# Editing a nanobody against Cys-tRNA(Pro)/Cys-tRNA(Cys) deacylase

Target, from Ketogulonicigenium vulgare: MASTRGTLALSKAGISFSLHPYDYDPKAEHTGLAAAEALGLDPAIMLKTLMIEVDGKPACVAIPAGNSLSMKRAAAAFGAKQAAMMSVPKAEKLSGYHVGGIGPFGQMRPIRTVFEESAMSGPVIYINAGQRGLIMGIAPDDAARFLQAQIAPLVA

Starting binder, numbered sequentially rather than by antibody convention: QVQLQESGGGLVQAGDSLRLSCTTSGSGFKDYIFGWFRQAPGEEREFGASILGKRGTNYADSVKGRFTISRDNAKNTVYLQMNSLKAEDTAVYYCAADLFPSVYDASSWKYWGQGTQVTVSS

This is the structural model for those sequences.
């Protein structure tokens, strides 16, 4: 089974998670929806990880793969005035992961994460483990606690 | 808080097929990962197959291509279709469930059935 900085960090902390390889399609328009389809999972609990900037500072958000991020709500969640998508080269540099394989766990730089509240009320969420073609399942409370992440409304 | 009950085991000849069923009770069927493990006499439980969602399947090398795991959410039932059975497949087969197990590691799975015996004669 594959190992990433994220899976190593969670294991070191004694946090339970499951790992699910899938056939990564580099041509898919929406990587997170493609992962949900490949595994036959509800897209409402398959989260995509988005690297953003809030008042020019790096931030990380996780929202359901079928939803769009509200920049207004993202800014509010970080106590900022404005939010924008981070460029791909910067997102890869700061996360230490490649696009299509960015997850919130084990990122190269310490970046604040916020989770979309509508995804966090059930017993499990799915999110990229930090590698193209690799999804992890984890309890929402464990994910938020490990990352010291807030949970807030983020979706449009 | 899920209870699991296997059925469909029996005595068959090498080359035969057999389908095991695992019915569940309790809430949250759709949220669980399900697995089939097997235990031959004097052996530890070994991983056979697992399923996440509708298509997230994983198989031990020893059964890949011969066994197929599937699930029917309307019937709260998981199946193991076993084809081209061999004497080495003789074991008690256990259904298991958990939210986020380390799928190959039997000790990481929380819920287990009582097991059903499969015996393959040569």
């Amino acid at each position: 089974m594959a190992s990433t900085r994220g899976t190593l960090a969670l294991s070191k902390a004694g946090i339970s998670f499951s790992l699910h390889p899938y056939d990564y399609d580099p041509k898919a328009e929406h990587t997170g929806l493609a992962a949900a389809e490949a595994l036959g999972l509800d897209p409402a609990i398959m989260l995509k990880t988005l690297m953003i900037e809030v008042d020019g500072k790096p931030a990380c958000v996780a929202i359901p793969a079928g939803n769009s991020l509200s920049m207004k709500r993202a800014a509010a969640a970080f106590g900022a005035k404005q939010a924008a998508m981070m460029s791909v080269p910067k997102a890869e540099k700061l996360s230490g992961y490649h696009v299509g394989g960015i997850g919130p766990f084990g990122q190269m730089r310490p970046i604040r994460t916020v989770f979309e509240e509508s995804a966090m009320s059930g017993p499990v969420i799915y999110i990229n483990a930090g590698q193209r073609g690799l999804i992890m399942g984890i309890a929402p409370d464990d994910a938020a606690r490990f990352l010291q992440a807030q949970i807030a409304p983020l979706v449009a | 808080q899920v209870q699991l009950q296997e059925s469909g085991g029996g005595l068959v000849q090498a080359g035969d097929s057999l389908r095991l069923s695992c019915t569940t009770s309790g809430s949250g069927f759709k949220d669980y990962i399900f697995g089939w493990f097997r235990q031959a006499p004097g052996e530890e439980r070994e991983f056979g197959a697992s399923i996440l969602g509708k298509r997230g399947t994983n198989y031990a090398d020893s059964v890949k291509g011969r066994f197929t795991i599937s699930r029917d959410n309307a019937k709260n039932t998981v199946y193991l279709q076993m084809n081209s059975l061999k004497a080495e497949d003789t074991a008690v087969y256990y259904c298991a469930a958990d939210l986020f197990p380390s799928v190959y590691d039997a000790s990481s799975w929380k819920y287990w059935g009582q097991g059903t015996q499969v015996t393959v004669s040569s």

All structures and binding effects here are computed, not measured.

## Arginine 55 to glycine

Would skipping this binder edit mean missing a better candidate?

Result: No, predicted binding declines sharply. In the binder's CDR2 loop, Arg55 forms a salt bridge with target Glu37, hydrogen-bonds to its backbone and rests against Leu39. Glycine has no side chain for these jobs, and no reliable pose emerges.

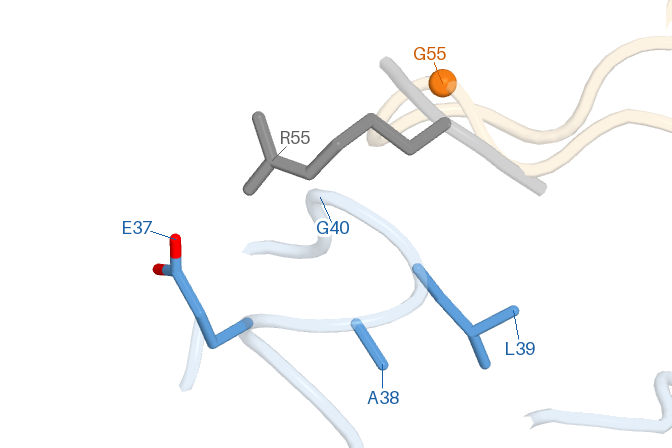
Arginine 55 (gray) to glycine (orange), overlaid on the earlier pose, beside target Glu37 and Leu39 (blue). Dashes in these pictures mark polar contacts in a single prediction; the text follows the consensus of the predictions, so the two can differ.

## Arginine 55 to isoleucine

Which way does this edit shift affinity?

Result: Steeply downward, the prediction says, with no dependable pose. Isoleucine offers bulk but cannot pair with target Glu37, suggesting that charge or reach matters here.

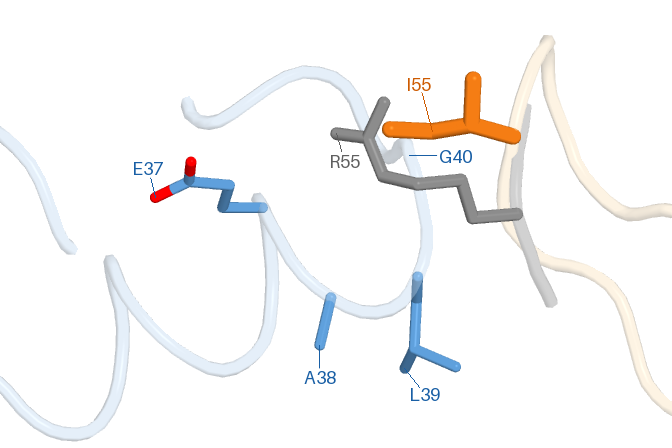
Arginine 55 to isoleucine, beside target Glu37 and Leu39.

## Glycine 53 to serine, asparagine 58 to glycine

Is this pair favourable for binding?

Result: No, it is predicted to be highly unfavourable. In CDR2, Gly53 skims target Leu39, Gly40 and Leu41, while Asn58 grazes target Met1. The candidate has no convincing pose, and neither edit can be blamed separately.

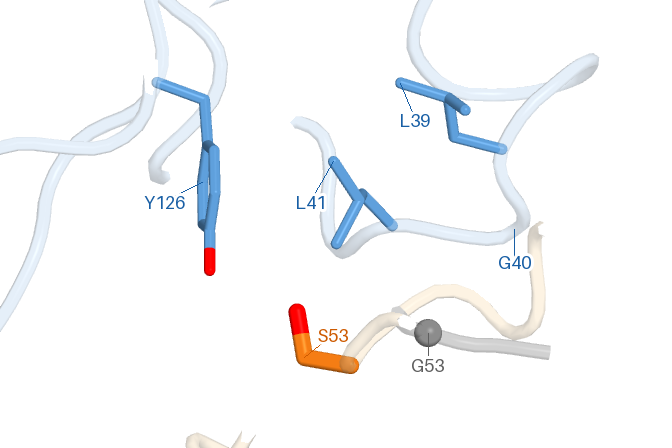
Glycine 53 to serine, overlaid on the earlier pose, near target Leu39 to Leu41.

## Tyrosine 104 to isoleucine

Would this edit compromise the binder's hold?

Result: Unlikely; the modelled hold stays about the same. Tyr104, in CDR3, lies against target Met1, whereas isoleucine finds no lasting contact. Binder Leu99 also leaves target Pro123. Both contacts appear dispensable.

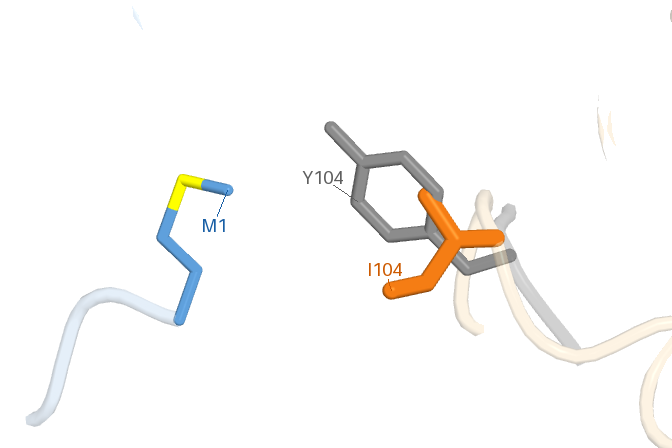
Tyrosine 104 to isoleucine, near target Met1.

## Isoleucine 33 to tyrosine

With this swap, does the binder hold on any differently?

Result: Yes, its predicted hold is far weaker. Ile33, in CDR1, sits against His20 on a target strand. Tyrosine yields no trustworthy pose, perhaps because its ring is too large for the space.

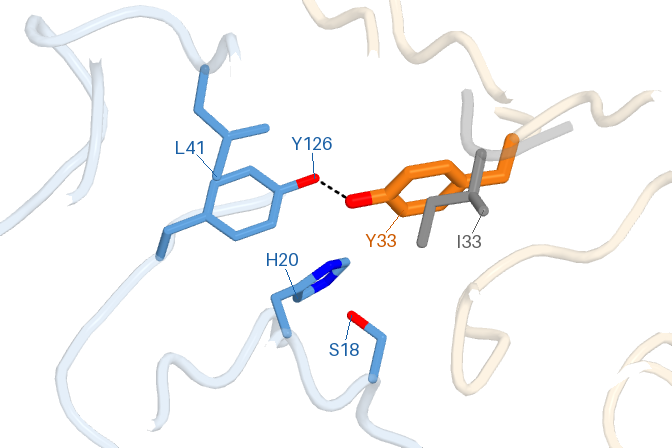
Isoleucine 33 to tyrosine, near target His20.

## Glycine 56 to glutamate

Would leaving this candidate out cost us a better binder?

Result: No, computed binding falls heavily. Gly56, in CDR2, shares a backbone hydrogen bond with target Leu39. With glutamate the pose becomes uncertain; a side chain may disturb this close approach.

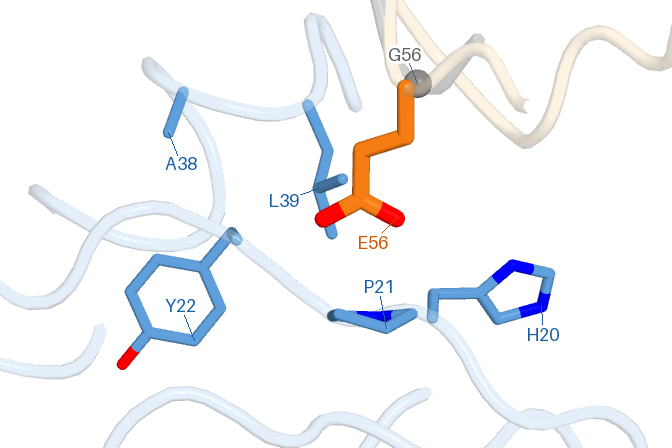
Glycine 56 to glutamate, overlaid on the earlier pose, near target His20 and Leu39.

## Arginine 55 to lysine

In which direction does affinity move?

Result: Upward, by prediction, and this candidate becomes the baseline. Lysine keeps the backbone bond to target Leu39 and lies along Ala38, Leu39 and Gly40, but lacks arginine's Glu37 contacts in this model. Binder Lys54 loses its bond to target Leu39, and binder Leu99 leaves target Pro123.

These contacts do not readily explain the gain. Given glycine and isoleucine, a long, positive side chain seems to suit this helix end, where backbone carbonyls are typically exposed.

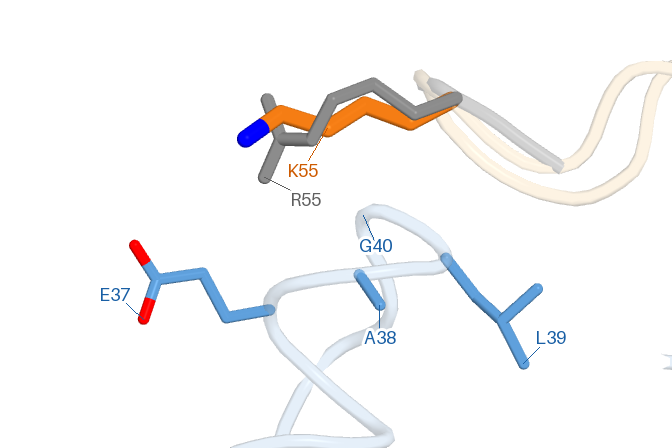
Arginine 55 to lysine, beside target Glu37 to Gly40.

## Phenylalanine 100 to threonine

Does this edit favour binding?

Result: Yes, it is predicted to, and it joins Lys55 in the baseline. Phe100, in CDR3, spreads across target Ser16, Phe17, Val124, Gly137, Ile138 and Ala139. Threonine keeps only Phe17, Gly137 and Ile138, while binder Leu99 regains target Pro123. The smaller side chain may let the loop settle more comfortably.

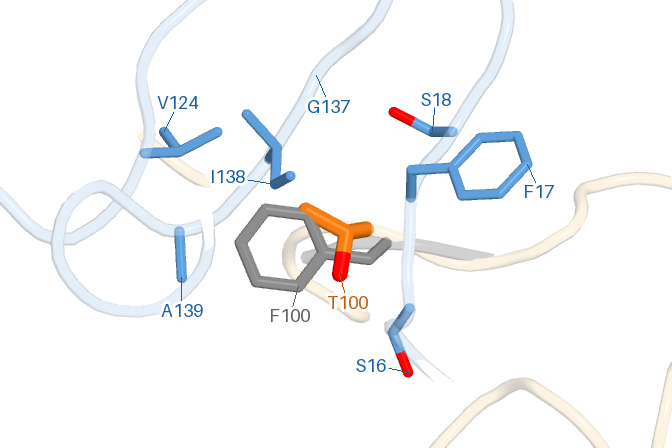
Phenylalanine 100 to threonine, near target Phe17, Gly137 and Ile138.

## Aspartate 31 to tryptophan, leucine 52 to isoleucine

Are these edits likely to weaken the hold?

Result: No, the modelled hold tightens, and both enter the baseline. In CDR1, Asp31 meets only target Pro123; tryptophan also covers Ile45, Gly122 and Val124, a largely nonpolar patch suited to a broad ring. In CDR2, Ile52 keeps leucine's contacts with target His20, Leu41 and Tyr126. This pair alone cannot apportion the credit.

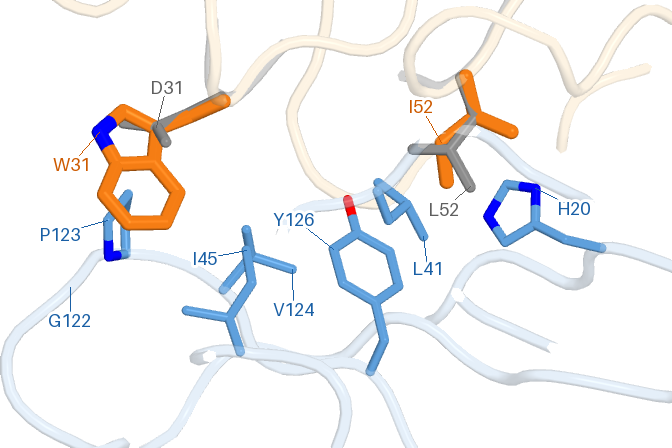
Aspartate 31 to tryptophan and leucine 52 to isoleucine, near target His20, Ile45, Pro123 and Tyr126.

## Isoleucine 33 to valine, isoleucine 52 to threonine

Does swapping in this pair change the hold?

Result: Yes, the predicted hold drops greatly, leaving no reliable pose. Both isoleucines press on target His20, and Ile52 also meets Leu41 and Tyr126. Both replacements are smaller and threonine is polar, so the shared packing may loosen, though either edit could be responsible.

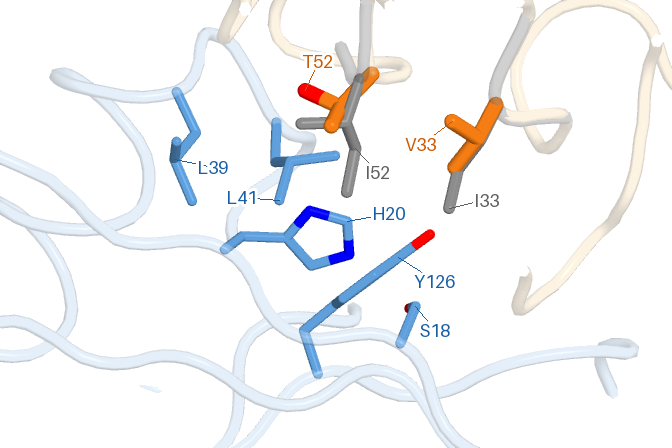
Isoleucine 33 to valine and isoleucine 52 to threonine, overlaid on the earlier pose, around target His20.

## Lysine 54 to arginine, valine 103 to leucine

Would passing over this pair mean missing a better binder?

Result: No, predicted binding is about the same, and the baseline stands. In CDR2, Lys54 here makes backbone bonds with target Leu39 and Gly40; arginine keeps them and adds packing on Gly40. In CDR3, Val103 brushes target Leu19 and His20, while leucine rests against His20. The extra contact brings no evident benefit.

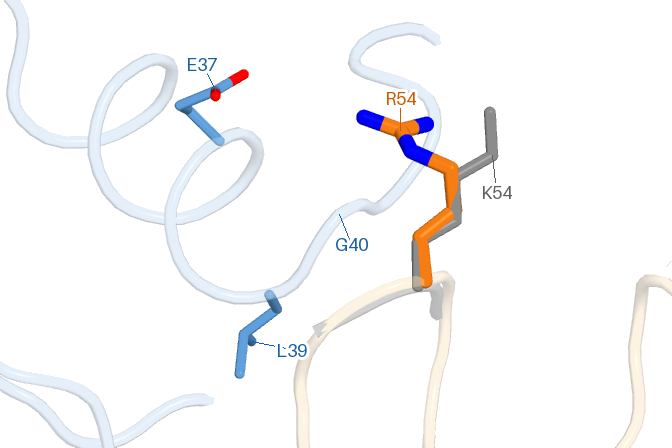
Lysine 54 to arginine, near target Leu39 and Gly40.

## Proline 101 to leucine

Does affinity rise, fall or stay put?

Result: It is expected to fall a long way. Proline and leucine both only graze target Phe17 and Ser18, so contacts do not explain the loss. Proline's rigid ring may help shape CDR3.

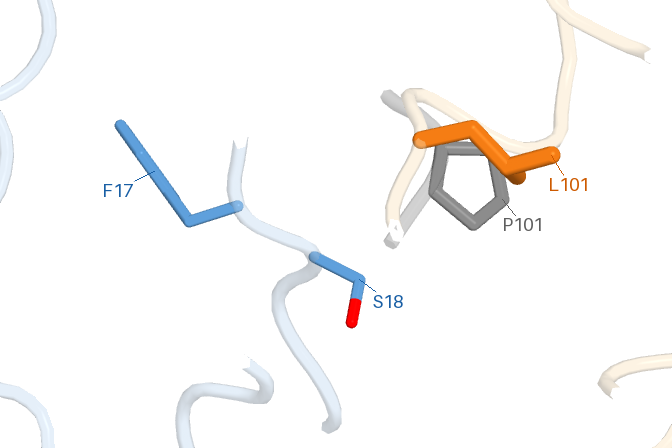
Proline 101 to leucine, near target Phe17 and Ser18.

## Isoleucine 52 to leucine

Is this a favourable edit?

Result: It is predicted to be neutral, and Ile52 stays. Either side chain nestles against target His20, Leu41 and Tyr126. Since this reverses half of the earlier pair, Trp31 probably supplied that gain.

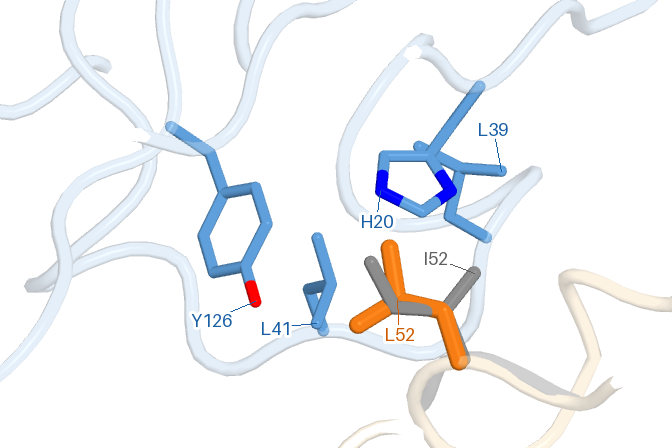
Isoleucine 52 to leucine, near target His20, Leu41 and Tyr126.

## Proline 101 to valine

Would this edit put the hold at risk?

Result: Yes, the computed hold weakens, though less than with leucine. Valine, like proline, only brushes target Phe17 and Ser18. Binder Thr100 gains a hydrogen bond to target Ser16, but that apparently cannot offset losing proline's backbone constraint.

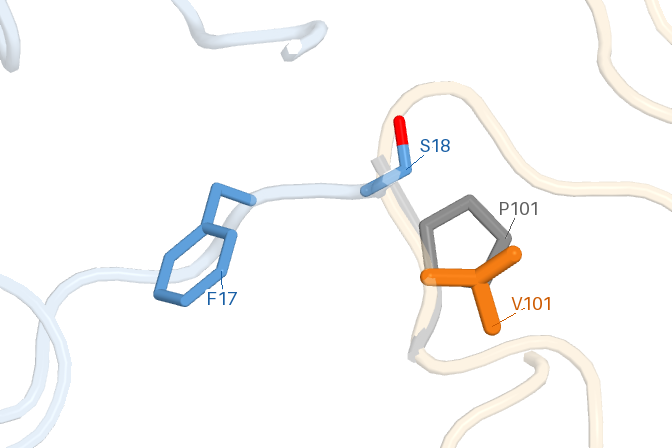
Proline 101 to valine, near target Phe17 and Ser18.

## Isoleucine 52 to asparagine, serine 102 to arginine

Does this candidate grip the target any differently?

Result: Yes, its predicted grip is much poorer, with no credible pose. Asparagine puts a polar amide where isoleucine meets target His20, Leu41 and Tyr126. Arginine adds bulk and charge where Ser102, in CDR3, skims target Phe17. Either could cause the loss.

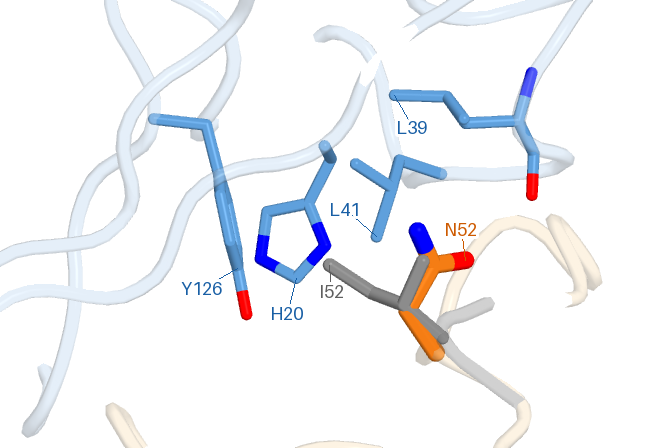
Isoleucine 52 to asparagine, overlaid on the earlier pose, near target His20, Leu41 and Tyr126.

## Glycine 56 to leucine

If we set this candidate aside, do we lose a better binder?

Result: No, modelled binding declines. Leucine leans on target His20 and Leu39 but loses glycine's backbone bond to Leu39. Binder Lys55 gains contact with target Glu37 and binder Thr100 hydrogen-bonds to target Ser16, while binder Trp31 leaves target Gly122. As with glutamate, a side chain seems to hinder the backbone fit.

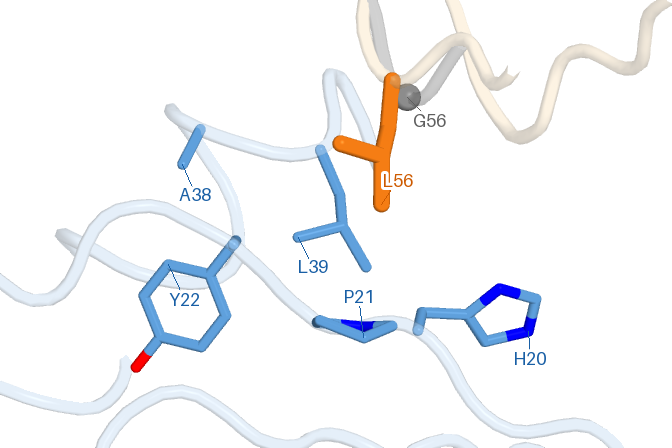
Glycine 56 to leucine, near target His20 and Leu39.

## Glycine 53 to tyrosine

Which direction does affinity take?

Result: Sharply downward, as predicted by the model. Tyrosine presses on target Gly40 and Leu41, which glycine only skims. Binder Lys54 loses its backbone bonds to target Leu39 and Gly40, and binder Trp31 leaves target Gly122. The ring probably wedges the backbones apart.

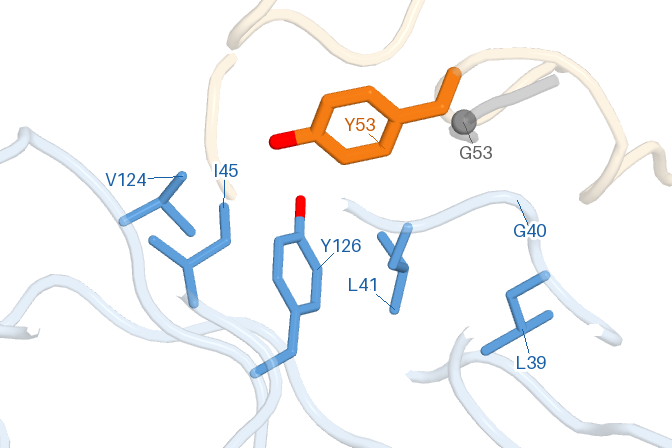
Glycine 53 to tyrosine, near target Gly40 and Leu41.

## What this target wants from a binder

The best design carries Trp31, Ile52, Lys55 and Thr100. It has a confidently modelled interface and is predicted to bind far better than the start.

Final binder: QVQLQESGGGLVQAGDSLRLSCTTSGSGFKWYIFGWFRQAPGEEREFGASIIGKKGTNYADSVKGRFTISRDNAKNTVYLQMNSLKAEDTAVYYCAADLTPSVYDASSWKYWGQGTQVTVSS

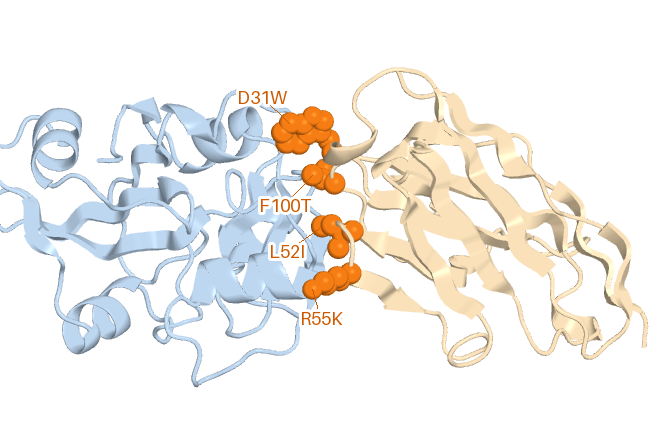
The final complex, with target pale blue, binder pale orange and changed side chains as orange spheres.

The predictions favour a close backbone fit between binder residues 54 to 56 and target Leu39 and Gly40, with glycine at binder positions 53 and 56. Position 55 suits a long, positive side chain, preferably lysine, which in the final model does form a salt bridge with target Glu37.

They also favour medium-sized hydrophobic residues around target His20: isoleucine at binder position 33 and isoleucine or leucine at 52. Tryptophan at 31 covers the target's Pro123 patch. In CDR3, threonine is preferred to phenylalanine at 100, and proline is worth keeping at 101. Positions 54, 103 and 104 tolerate the edits tried.

The predictions argue against uncharged residues at 55, added bulk at 33, 53 or 56, and replacing Pro101. Polar residues at 52 also look risky, although they appear only in paired edits.